Designing an antibody against a Salmonella YetF domain protein

An arginine in a loop near the end of the target chain is the landmark of this site, and both chains of the starting antibody reach for it. The target is a YetF C-terminal domain-containing protein from Salmonella enterica I, possibly just one domain of it, and the binder is an antibody Fv. Every structure and binding outcome here is computed, not measured.

Target sequence: MTEFEFFMELRLNGVEQLGQVKLAILETNGQISVYFFADEDVKPGLSILPKHCTQRFKVMPEAGDYACIRCSEVVQMNAGDHQLCPRCAKPEWSKASRAKRVT

Starting Fv: VH: QVQLVQSGAEVKKPGASVKVSCKASGYIFLFDLIHWVRQAPGQGLEWMGYIILFFSSPEYNQKFKDRVTMTRDTSTSTVYMELSSLRSEDTAVYYCARDEPGEYGFSYWGQGTLVTVSS VL: DVVMTQSPLSLPVTLGQPASISCRSSQSLVLSNGDTLLHWFQQRPGQSPRRLIYKVSNRASGVPDRFSGSGSGTDFTLKISRVEAEDVGVYYCSQNYSSPYTFGGGTKVEIK

Backbone model:
Amino acid sequence: MTEFEFFMELRLNGVEQLGQVKLAILETNGQISVYFFADEDVKPGLSILPKHCTQRFKVMPEAGDYACIRCSEVVQMNAGDHQLCPRCAKPEWSKASRAKRVT
Amino acid sequence: QVQLVQSGAEVKKPGASVKVSCKASGYIFLFDLIHWVRQAPGQGLEWMGYIILFFSSPEYNQKFKDRVTMTRDTSTSTVYMELSSLRSEDTAVYYCARDEPGEYGFSYWGQGTLVTVSS
Amino acid sequence: DVVMTQSPLSLPVTLGQPASISCRSSQSLVLSNGDTLLHWFQQRPGQSPRRLIYKVSNRASGVPDRFSGSGSGTDFTLKISRVEAEDVGVYYCSQNYSSPYTFGGGTKVEIK
Repeated sequence: MTEFEFFMELRLNGVEQLGQVKLAILETNGQISVYFFADEDVKPGLSILPKHCTQRFKVMPEAGDYACIRCSEVVQMNAGDHQLCPRCAKPEWSKASRAKRVT
Repeated sequence: QVQLVQSGAEVKKPGASVKVSCKASGYIFLFDLIHWVRQAPGQGLEWMGYIILFFSSPEYNQKFKDRVTMTRDTSTSTVYMELSSLRSEDTAVYYCARDEPGEYGFSYWGQGTLVTVSS
Repeated sequence: DVVMTQSPLSLPVTLGQPASISCRSSQSLVLSNGDTLLHWFQQRPGQSPRRLIYKVSNRASGVPDRFSGSGSGTDFTLKISRVEAEDVGVYYCSQNYSSPYTFGGGTKVEIK
């Protein structure tokens, strides 16, 4: 399963950003079961909306929380910062989404 | 808890390849990194690289880039590390280790796999 | 590559006495948010490593209070306030600030 297909499956389950997801399980039939955090427990996370809906940065345009586009690790940074992800060492980030599931 | 269970010990000749498996059990978060770290007898720890279980390309320590391949099988929650063109100095215990988001670095370790390279 | 230098290489300690292990990095390990990516591991004889301390001073789950970490910039210390028999083993510092991730050479703690 590619990263593209995996994000598509998450979106089909109603995931907008990974901080909503408590657990995801790849089932033996290839489908994904998703378990969500309660709204009050939702974390800032990587947006999985299509690329044209999000911007990616190597130099952060403003202070805030940023998500690594490869491994989803969230790091608080300042305007003008450029830093490798401390988990996966890649240099590219997007602004972390705080979107919650509206039910 | 997540447990990491590795394949058994291997004896190889110089020039061969070895493929060590690491099976993750328990709940797995989507972006868990599985690292490979080796330890030669009586020596310290040496990071070899990582793979993200479900989909990302591996990242290798440049020292091993031409000889190491990390792969995964998402249906069995198993990652693999293959080291080719083995030499006697590759004799080591090979560990897989999972990192924990936000806390960084090697939160849980497999039991280790001894690979012995001898003629 | 970030070089991690530990001292001493060998540390014989009397039971119940304190132990102190030094680790120095060849560069700063500080992220822009102030987090410092320096961690400590214990490897008991015949066992896999286990994480003791993460981000300088945070004890991992299940690690006894007698273990503490401190330091800043490039100089870090792991302390064991009262060494117990089960603390025998090799202790490693590590960094995951910059790839390749690297470990110190280890400090062997033994009961004398």

Binder residues carry the prefix H: for heavy chain or L: for light chain, and target residues have none. Numbering is sequential along each chain and follows no antibody scheme.

The arginine is R87. In the starting model it forms a salt bridge with H:D99, while H:L33, H:P101 and H:Y104 pack around it. CDR-H2 meets R70 and K90, CDR-H1 lies against a hydrophobic patch including F6, L18 and A24, and CDR-L1 follows the loop from D81 to P86. Each round applies swaps to the current lead, initially the starting Fv, and only an improvement is carried forward.

Round 1. With H:P101I, binding is expected to stay about level with the current lead. This CDR-H3 proline packs against R87, and isoleucine does the same, although H:Y104 loses its contact with that arginine. Either nonpolar side chain seems able to rest on R87, with no evident need for proline's rigid ring. The swap is dropped.

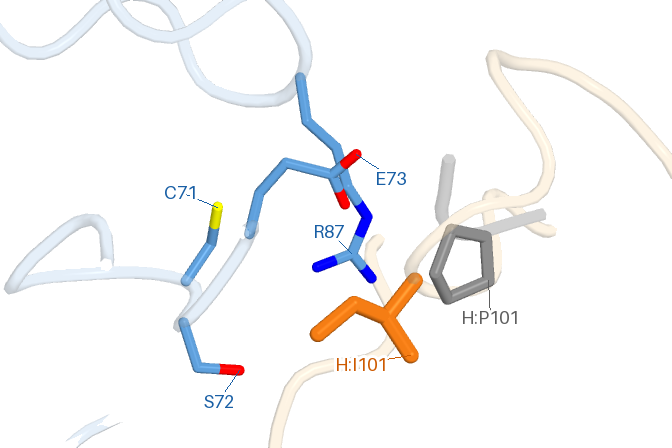
H:P101I, with the old side chain in gray, the new one in orange and target residues C71, S72, E73 and R87 in blue. The close-ups each come from a single predicted structure, whose polar contacts are dashed; only those that persist from model to model count as bonds in the text.

Round 2. Grafting H:L33Y, H:F55L and L:N96T onto the current lead greatly loosens its predicted grip. In the lead, H:L33 in CDR-H1 sits against R87 and C88, H:F55 in CDR-H2 covers E3, and L:N96 in CDR-L3 grazes P86. The variant cannot be placed on the target with confidence, so its contacts are unknown. A bulky tyrosine might crowd the R87 loop, but no swap can be singled out. All are discarded.

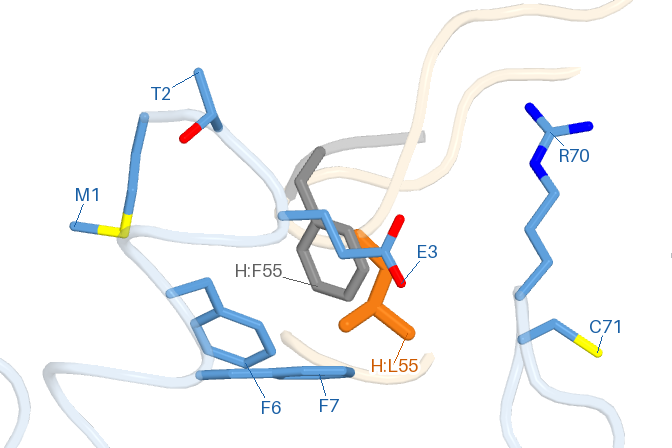
H:F55L beside target residues M1, T2, E3, F6, F7, R70 and C71.

Round 3. Relative to the current lead, H:Y50T, H:S57G and L:L31E are predicted to weaken the association sharply. In CDR-H2, H:Y50 hydrogen bonds to R70 and the C88 backbone and packs on C88, while the H:S57 backbone also bonds to R70. In CDR-L1, L:L31 lies on Q83 and P86. No reliable complex emerges for the variant. Threonine probably lacks tyrosine's reach, glycine may loosen the loop, and glutamate is a poor partner for a proline ring. Any of these could contribute, and the lead stands.

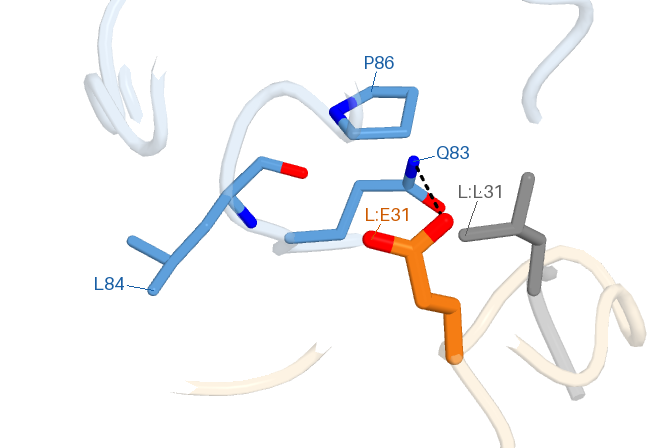
L:L31E near target residues Q83, L84 and P86.

Round 4. The mutant H:E59D is classed as roughly neutral for predicted affinity. The CDR-H2 glutamate forms salt bridges with R70 and K90, whereas aspartate, a methylene shorter, reaches only K90. The bridge to R70 therefore seems dispensable, perhaps because other CDR-H2 residues also hold that arginine. The lead keeps glutamate.

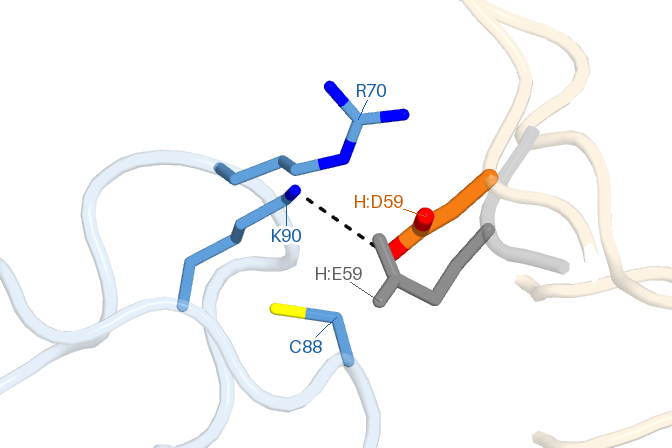
H:E59D with target residues R70, C88 and K90.

Round 5. Once L:S32P is introduced, expected binding remains close to that of the current lead. The CDR-L1 serine touches and hydrogen bonds to D81, and its backbone bonds to Q83. Proline, with neither hydroxyl nor backbone NH, simply packs against D81 and Q83, and H:Y104 slips off R87. Packing may compensate for polar bonds that water could also satisfy. Serine stays.

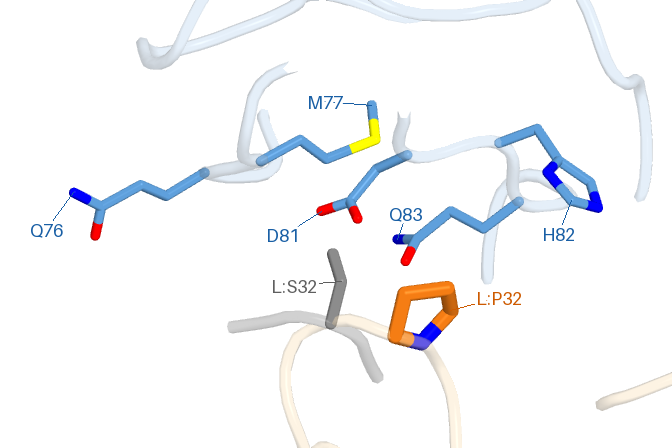
L:S32P beside target residues Q76, M77, D81, H82 and Q83.

Round 6. Placing H:G102L on the current lead leaves its modelled grip essentially unchanged. This CDR-H3 position hydrogen bonds to E73 through its backbone, which leucine does as well as glycine. The added side chain finds no partner, though H:L30 picks up a contact with L18. There appears to be room here but little to gain, and the swap is set aside.

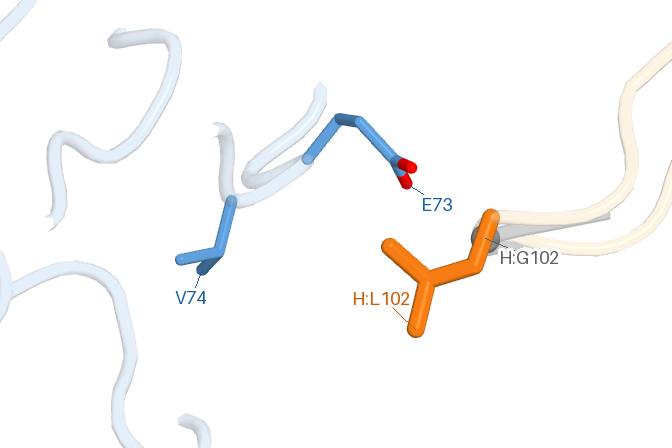
H:G102L next to target residues E73 and V74.

Round 7. Compared with the current lead, H:Y27F hardly alters the predicted association. The CDR-H1 tyrosine rests on L23 and I25, while phenylalanine makes no lasting contact. Elsewhere, H:L30 gains V21 and H:S57 adds a hydrogen bond to R70, but H:I52 leaves C71 and H:Y104 leaves R87. These shifts may cancel, or the tyrosine's packing may matter little. The lead is unchanged.

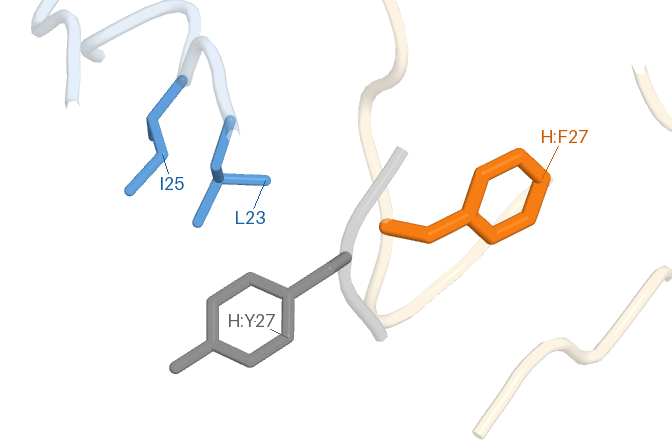
H:Y27F with target residues L23 and I25.

Round 8. The mutant carrying H:L30F, H:P101R and L:L31M is predicted to be strongly affinity-reducing. In the lead, H:L30 fits against F6 and A24, H:P101 against R87, and L:L31 against Q83 and P86. The variant has no trustworthy binding arrangement. An arginine beside R87 could bring charge repulsion that the isoleucine of round 1 would not, and phenylalanine might overfill the H:L30 site. L:L31 also changed in round 3, but never alone, so the cause stays open. None is kept.

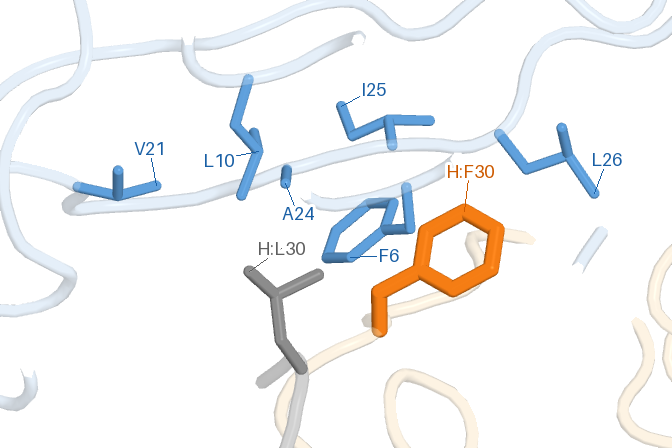
H:L30F among target residues F6, L10, V21, A24, I25 and L26.

Round 9. With L:S32T, binding is expected to roughly match the current lead. Threonine keeps serine's packing on D81 and backbone bond to Q83, but its hydroxyl bonds to Q83 in place of D81. H:L30 also gains V21. Exchanging polar partners looks like an even trade, in keeping with the tolerance seen in round 5. Serine is retained.

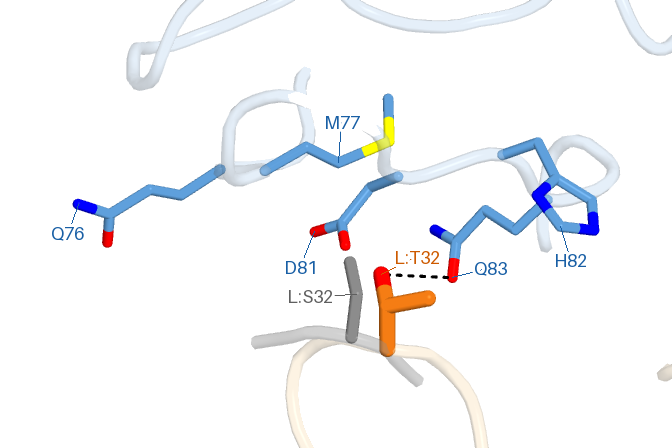
L:S32T alongside target residues Q76, M77, D81, H82 and Q83.

Round 10. Adding H:F29Y to the current lead makes no real difference to its predicted hold. The CDR-H1 phenylalanine only brushes K22, and tyrosine has no consistent contact at all. An extra hydroxyl presumably achieves little without a partner in reach. The swap is not adopted.

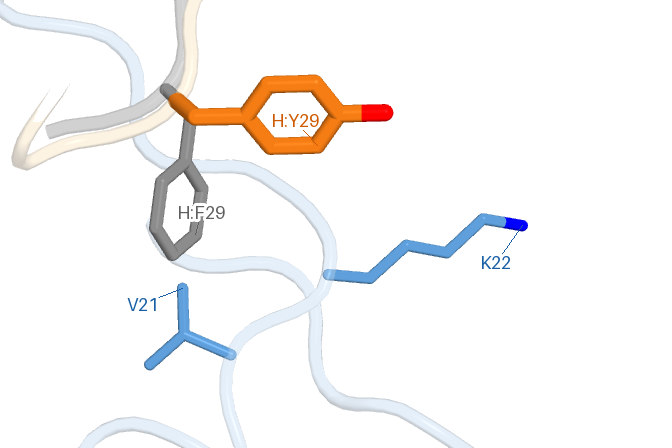
H:F29Y near target residues V21 and K22.

Round 11. Relative to the current lead, L:N33Q strengthens the predicted association. The CDR-L1 asparagine packs on Q76, whereas the longer glutamine hydrogen bonds to Q83. Across the interface, H:L30 gains L18 and H:S57 adds a hydrogen bond to R70. The extra reach plausibly helps, though the benefit may be shared with these distant adjustments. This variant becomes the current lead.

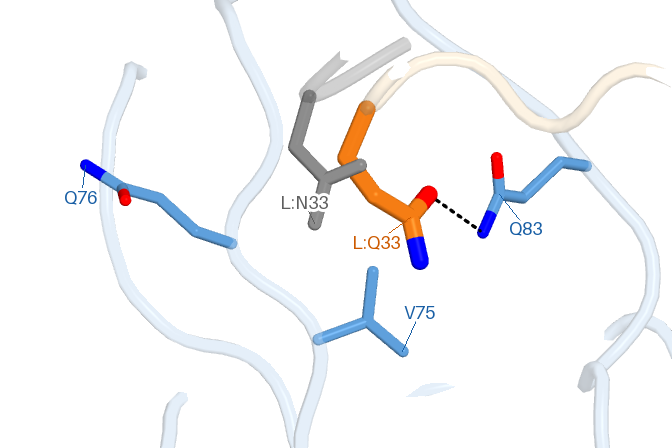
L:N33Q with target residues V75, Q76 and Q83.

Round 12. The mutant H:F54Q comes out about neutral in computed affinity. In the current lead, this CDR-H2 phenylalanine spans F6, A24 and L26. Glutamine keeps only F6, and the H:P58 backbone loses a hydrogen bond to R70. A polar side chain seems less suited to this hydrophobic patch, and the contacts do not explain why it costs so little. Phenylalanine stays.

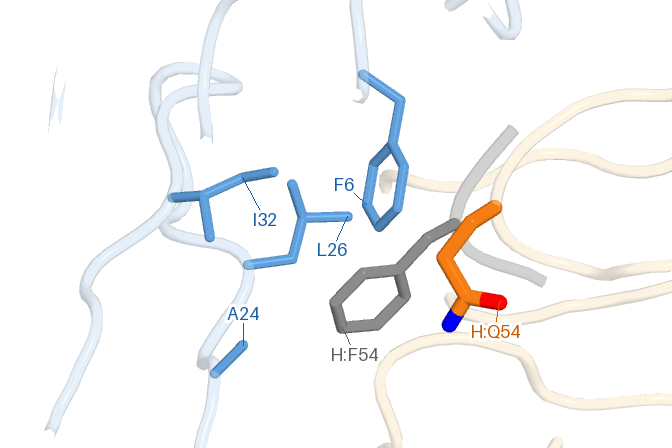
H:F54Q beside target residues F6, A24, L26 and I32.

Round 13. Once H:I28Q, H:F55Y and L:S98A are made, binding is expected to stay near the current lead. Before and after, H:28 in CDR-H1 only skims A24 and L:98 in CDR-L3 only skims L84. H:F55 packs on T2, E3 and F6, while tyrosine keeps E3 and hydrogen bonds to the R70 backbone. H:L30 shifts from L18 to A24, H:F31 loses S72, and L:S32 packs on D81. The new polar bond may offset the lost packing, and the set is dropped.

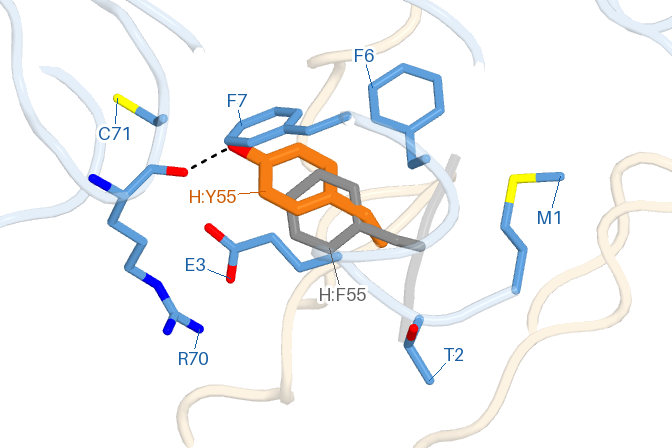
H:F55Y with target residues M1, T2, E3, F6, F7, R70 and C71.

Round 14. Grafting H:F31V, H:F54Y and H:D99W onto the current lead leaves its predicted grip much the same. H:F31 in CDR-H1 packs among F6, F7, L18, C71 and S72, but the smaller valine keeps only the backbone bond to R87. Tyrosine at H:54 holds L26 and releases F6 and A24. Tryptophan at H:99 still packs on R87, with a backbone hydrogen bond replacing the salt bridge.

Elsewhere, L:Q33 gains M77 and L:N96 bonds to the P86 backbone, while H:Y104 leaves E73 and H:S57 loses a bond to R70. Gains may mask losses, but neither the H:F31 ring nor the H:D99 charge looks essential in this combination. The lead stands.

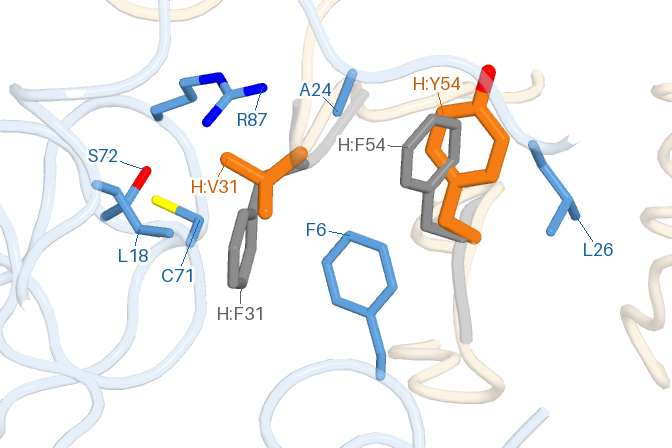
H:F31V and H:F54Y among target residues F6, L18, A24, L26, C71, S72 and R87.

Round 15. Against the current lead, L:S99L is predicted to tighten the association. The CDR-L3 serine scarcely reaches A89, while leucine packs against it. L:S32 also settles on D81, and framework residue H:R72 loses its bond to the M1 backbone. Covering alanine's methyl group with a larger nonpolar side chain is the likely source of the gain. The swap joins L:N33Q in the current lead.

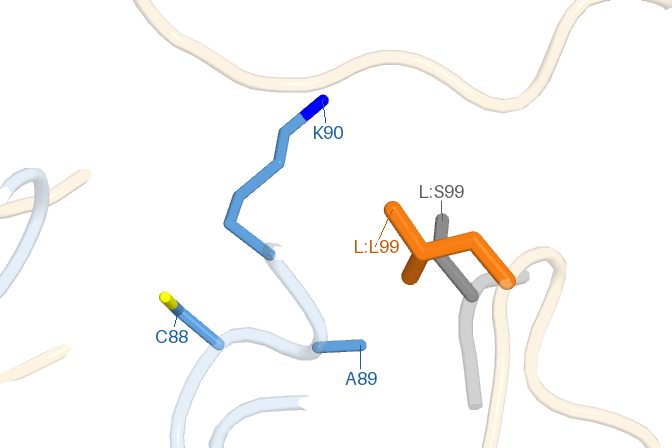
L:S99L next to target residues C88, A89 and K90.

Round 16. The mutant with L:S32G, L:L37F and L:L99R shows a large fall in predicted affinity. In the lead, L:S32 packs on D81 and bonds to Q83, L:L37 in CDR-L1 rests on P86, and L:L99 covers A89. No dependable model of the new complex is obtained. Arginine would put positive charge near K90, phenylalanine might crowd P86, and glycine could make CDR-L1 too flexible. These possibilities cannot be separated, and all the swaps are rejected.

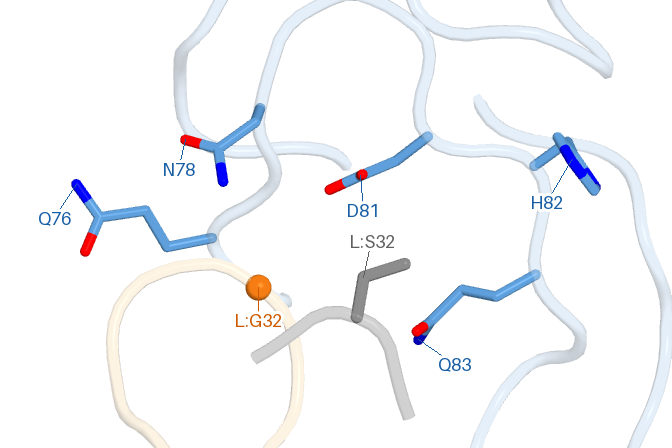
L:S32G near target residues Q76, N78, D81, H82 and Q83.

Round 17. With H:D99N, L:L37M and L:Y101F, binding is expected to increase over the current lead. Asparagine trades the R87 salt bridge for side-chain and backbone hydrogen bonds. Methionine packs on P86 as leucine does, and phenylalanine in CDR-L3 keeps tyrosine's contact with A89 while giving up its bond to the R87 backbone.

H:P101 now packs on R87, L:S32 bonds to the H82 backbone and H:R72 regains M1, while H:Y104 leaves E73 and R87. Neutral groups may be cheaper to bury around the arginine, but the credit belongs to the set as a whole. All three swaps enter the current lead.

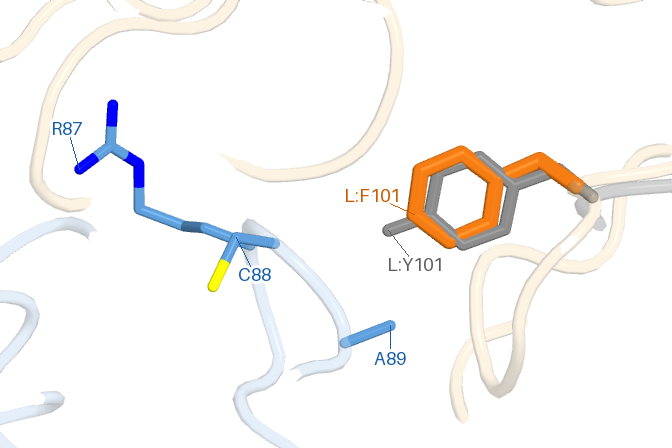
L:Y101F with target residues R87, C88 and A89.

Round 18. Putting H:F55K, L:Q33N and L:S98Q into the current lead leaves its modelled hold about level. H:F55 packs on E3 and F7. Lysine gives up F7, packs on E3 and R70, forms a salt bridge with E3 and bonds to the R70 backbone. Asparagine at L:33 keeps the backbone bond to Q83 but loses glutamine's packing on V75 and Q83. L:98 stays marginal to L84 and A89, while H:F31 gains F6 and H:F54 gains E3. Given round 11, gains elsewhere may be hiding a cost from the reversion. The set is not kept.

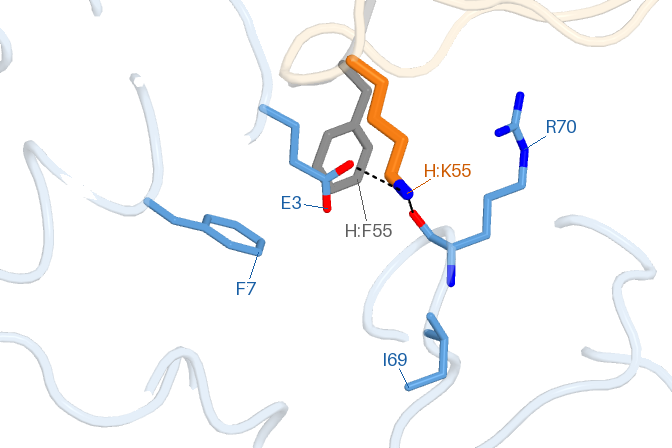
H:F55K beside target residues E3, F7, I69 and R70.

The best design overall is the lead from round 17, carrying H:D99N, L:N33Q, L:L37M, L:S99L and L:Y101F. It is predicted to bind far better than the starting Fv, although confidence in its modelled interface is only moderate.

Final Fv: VH: QVQLVQSGAEVKKPGASVKVSCKASGYIFLFDLIHWVRQAPGQGLEWMGYIILFFSSPEYNQKFKDRVTMTRDTSTSTVYMELSSLRSEDTAVYYCARNEPGEYGFSYWGQGTLVTVSS VL: DVVMTQSPLSLPVTLGQPASISCRSSQSLVLSQGDTMLHWFQQRPGQSPRRLIYKVSNRASGVPDRFSGSGSGTDFTLKISRVEAEDVGVYYCSQNYSLPFTFGGGTKVEIK

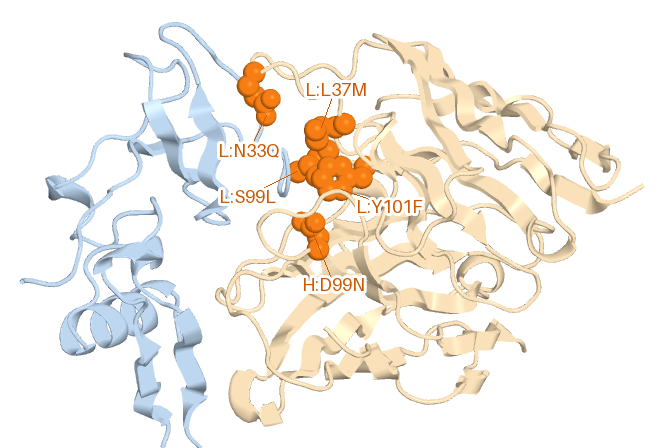
The final complex, with the target in pale blue, the binder in pale orange and side chains that differ from the start as orange spheres.

What does this target want from a binder? The predictions favor close coverage of the loop from Q83 to K90, with the clearest single gains coming from glutamine at L:33 beside Q83 and leucine at L:99 on A89. R87 is held by nonpolar packing from H:L33 and H:P101 and by hydrogen bonds from H:N99, with no apparent need for a salt bridge. P86 is covered by aliphatic side chains at L:31 and L:37, and phenylalanine at L:101 adds to the cover on A89.

On the heavy-chain side, the favored design keeps tyrosine at H:50 for C88, serine at H:57 for R70, an acid at H:59 for K90, and leucine at H:30 for F6 and A24. The tested swaps at H:27, H:29, H:54, H:102 and L:32 make little predicted difference. The predictions argue against combinations that put aromatic bulk at H:30, H:33 or L:37, shorten H:Y50, replace L:L31, or bring arginine near R87 or K90, though none of these changes was tested alone.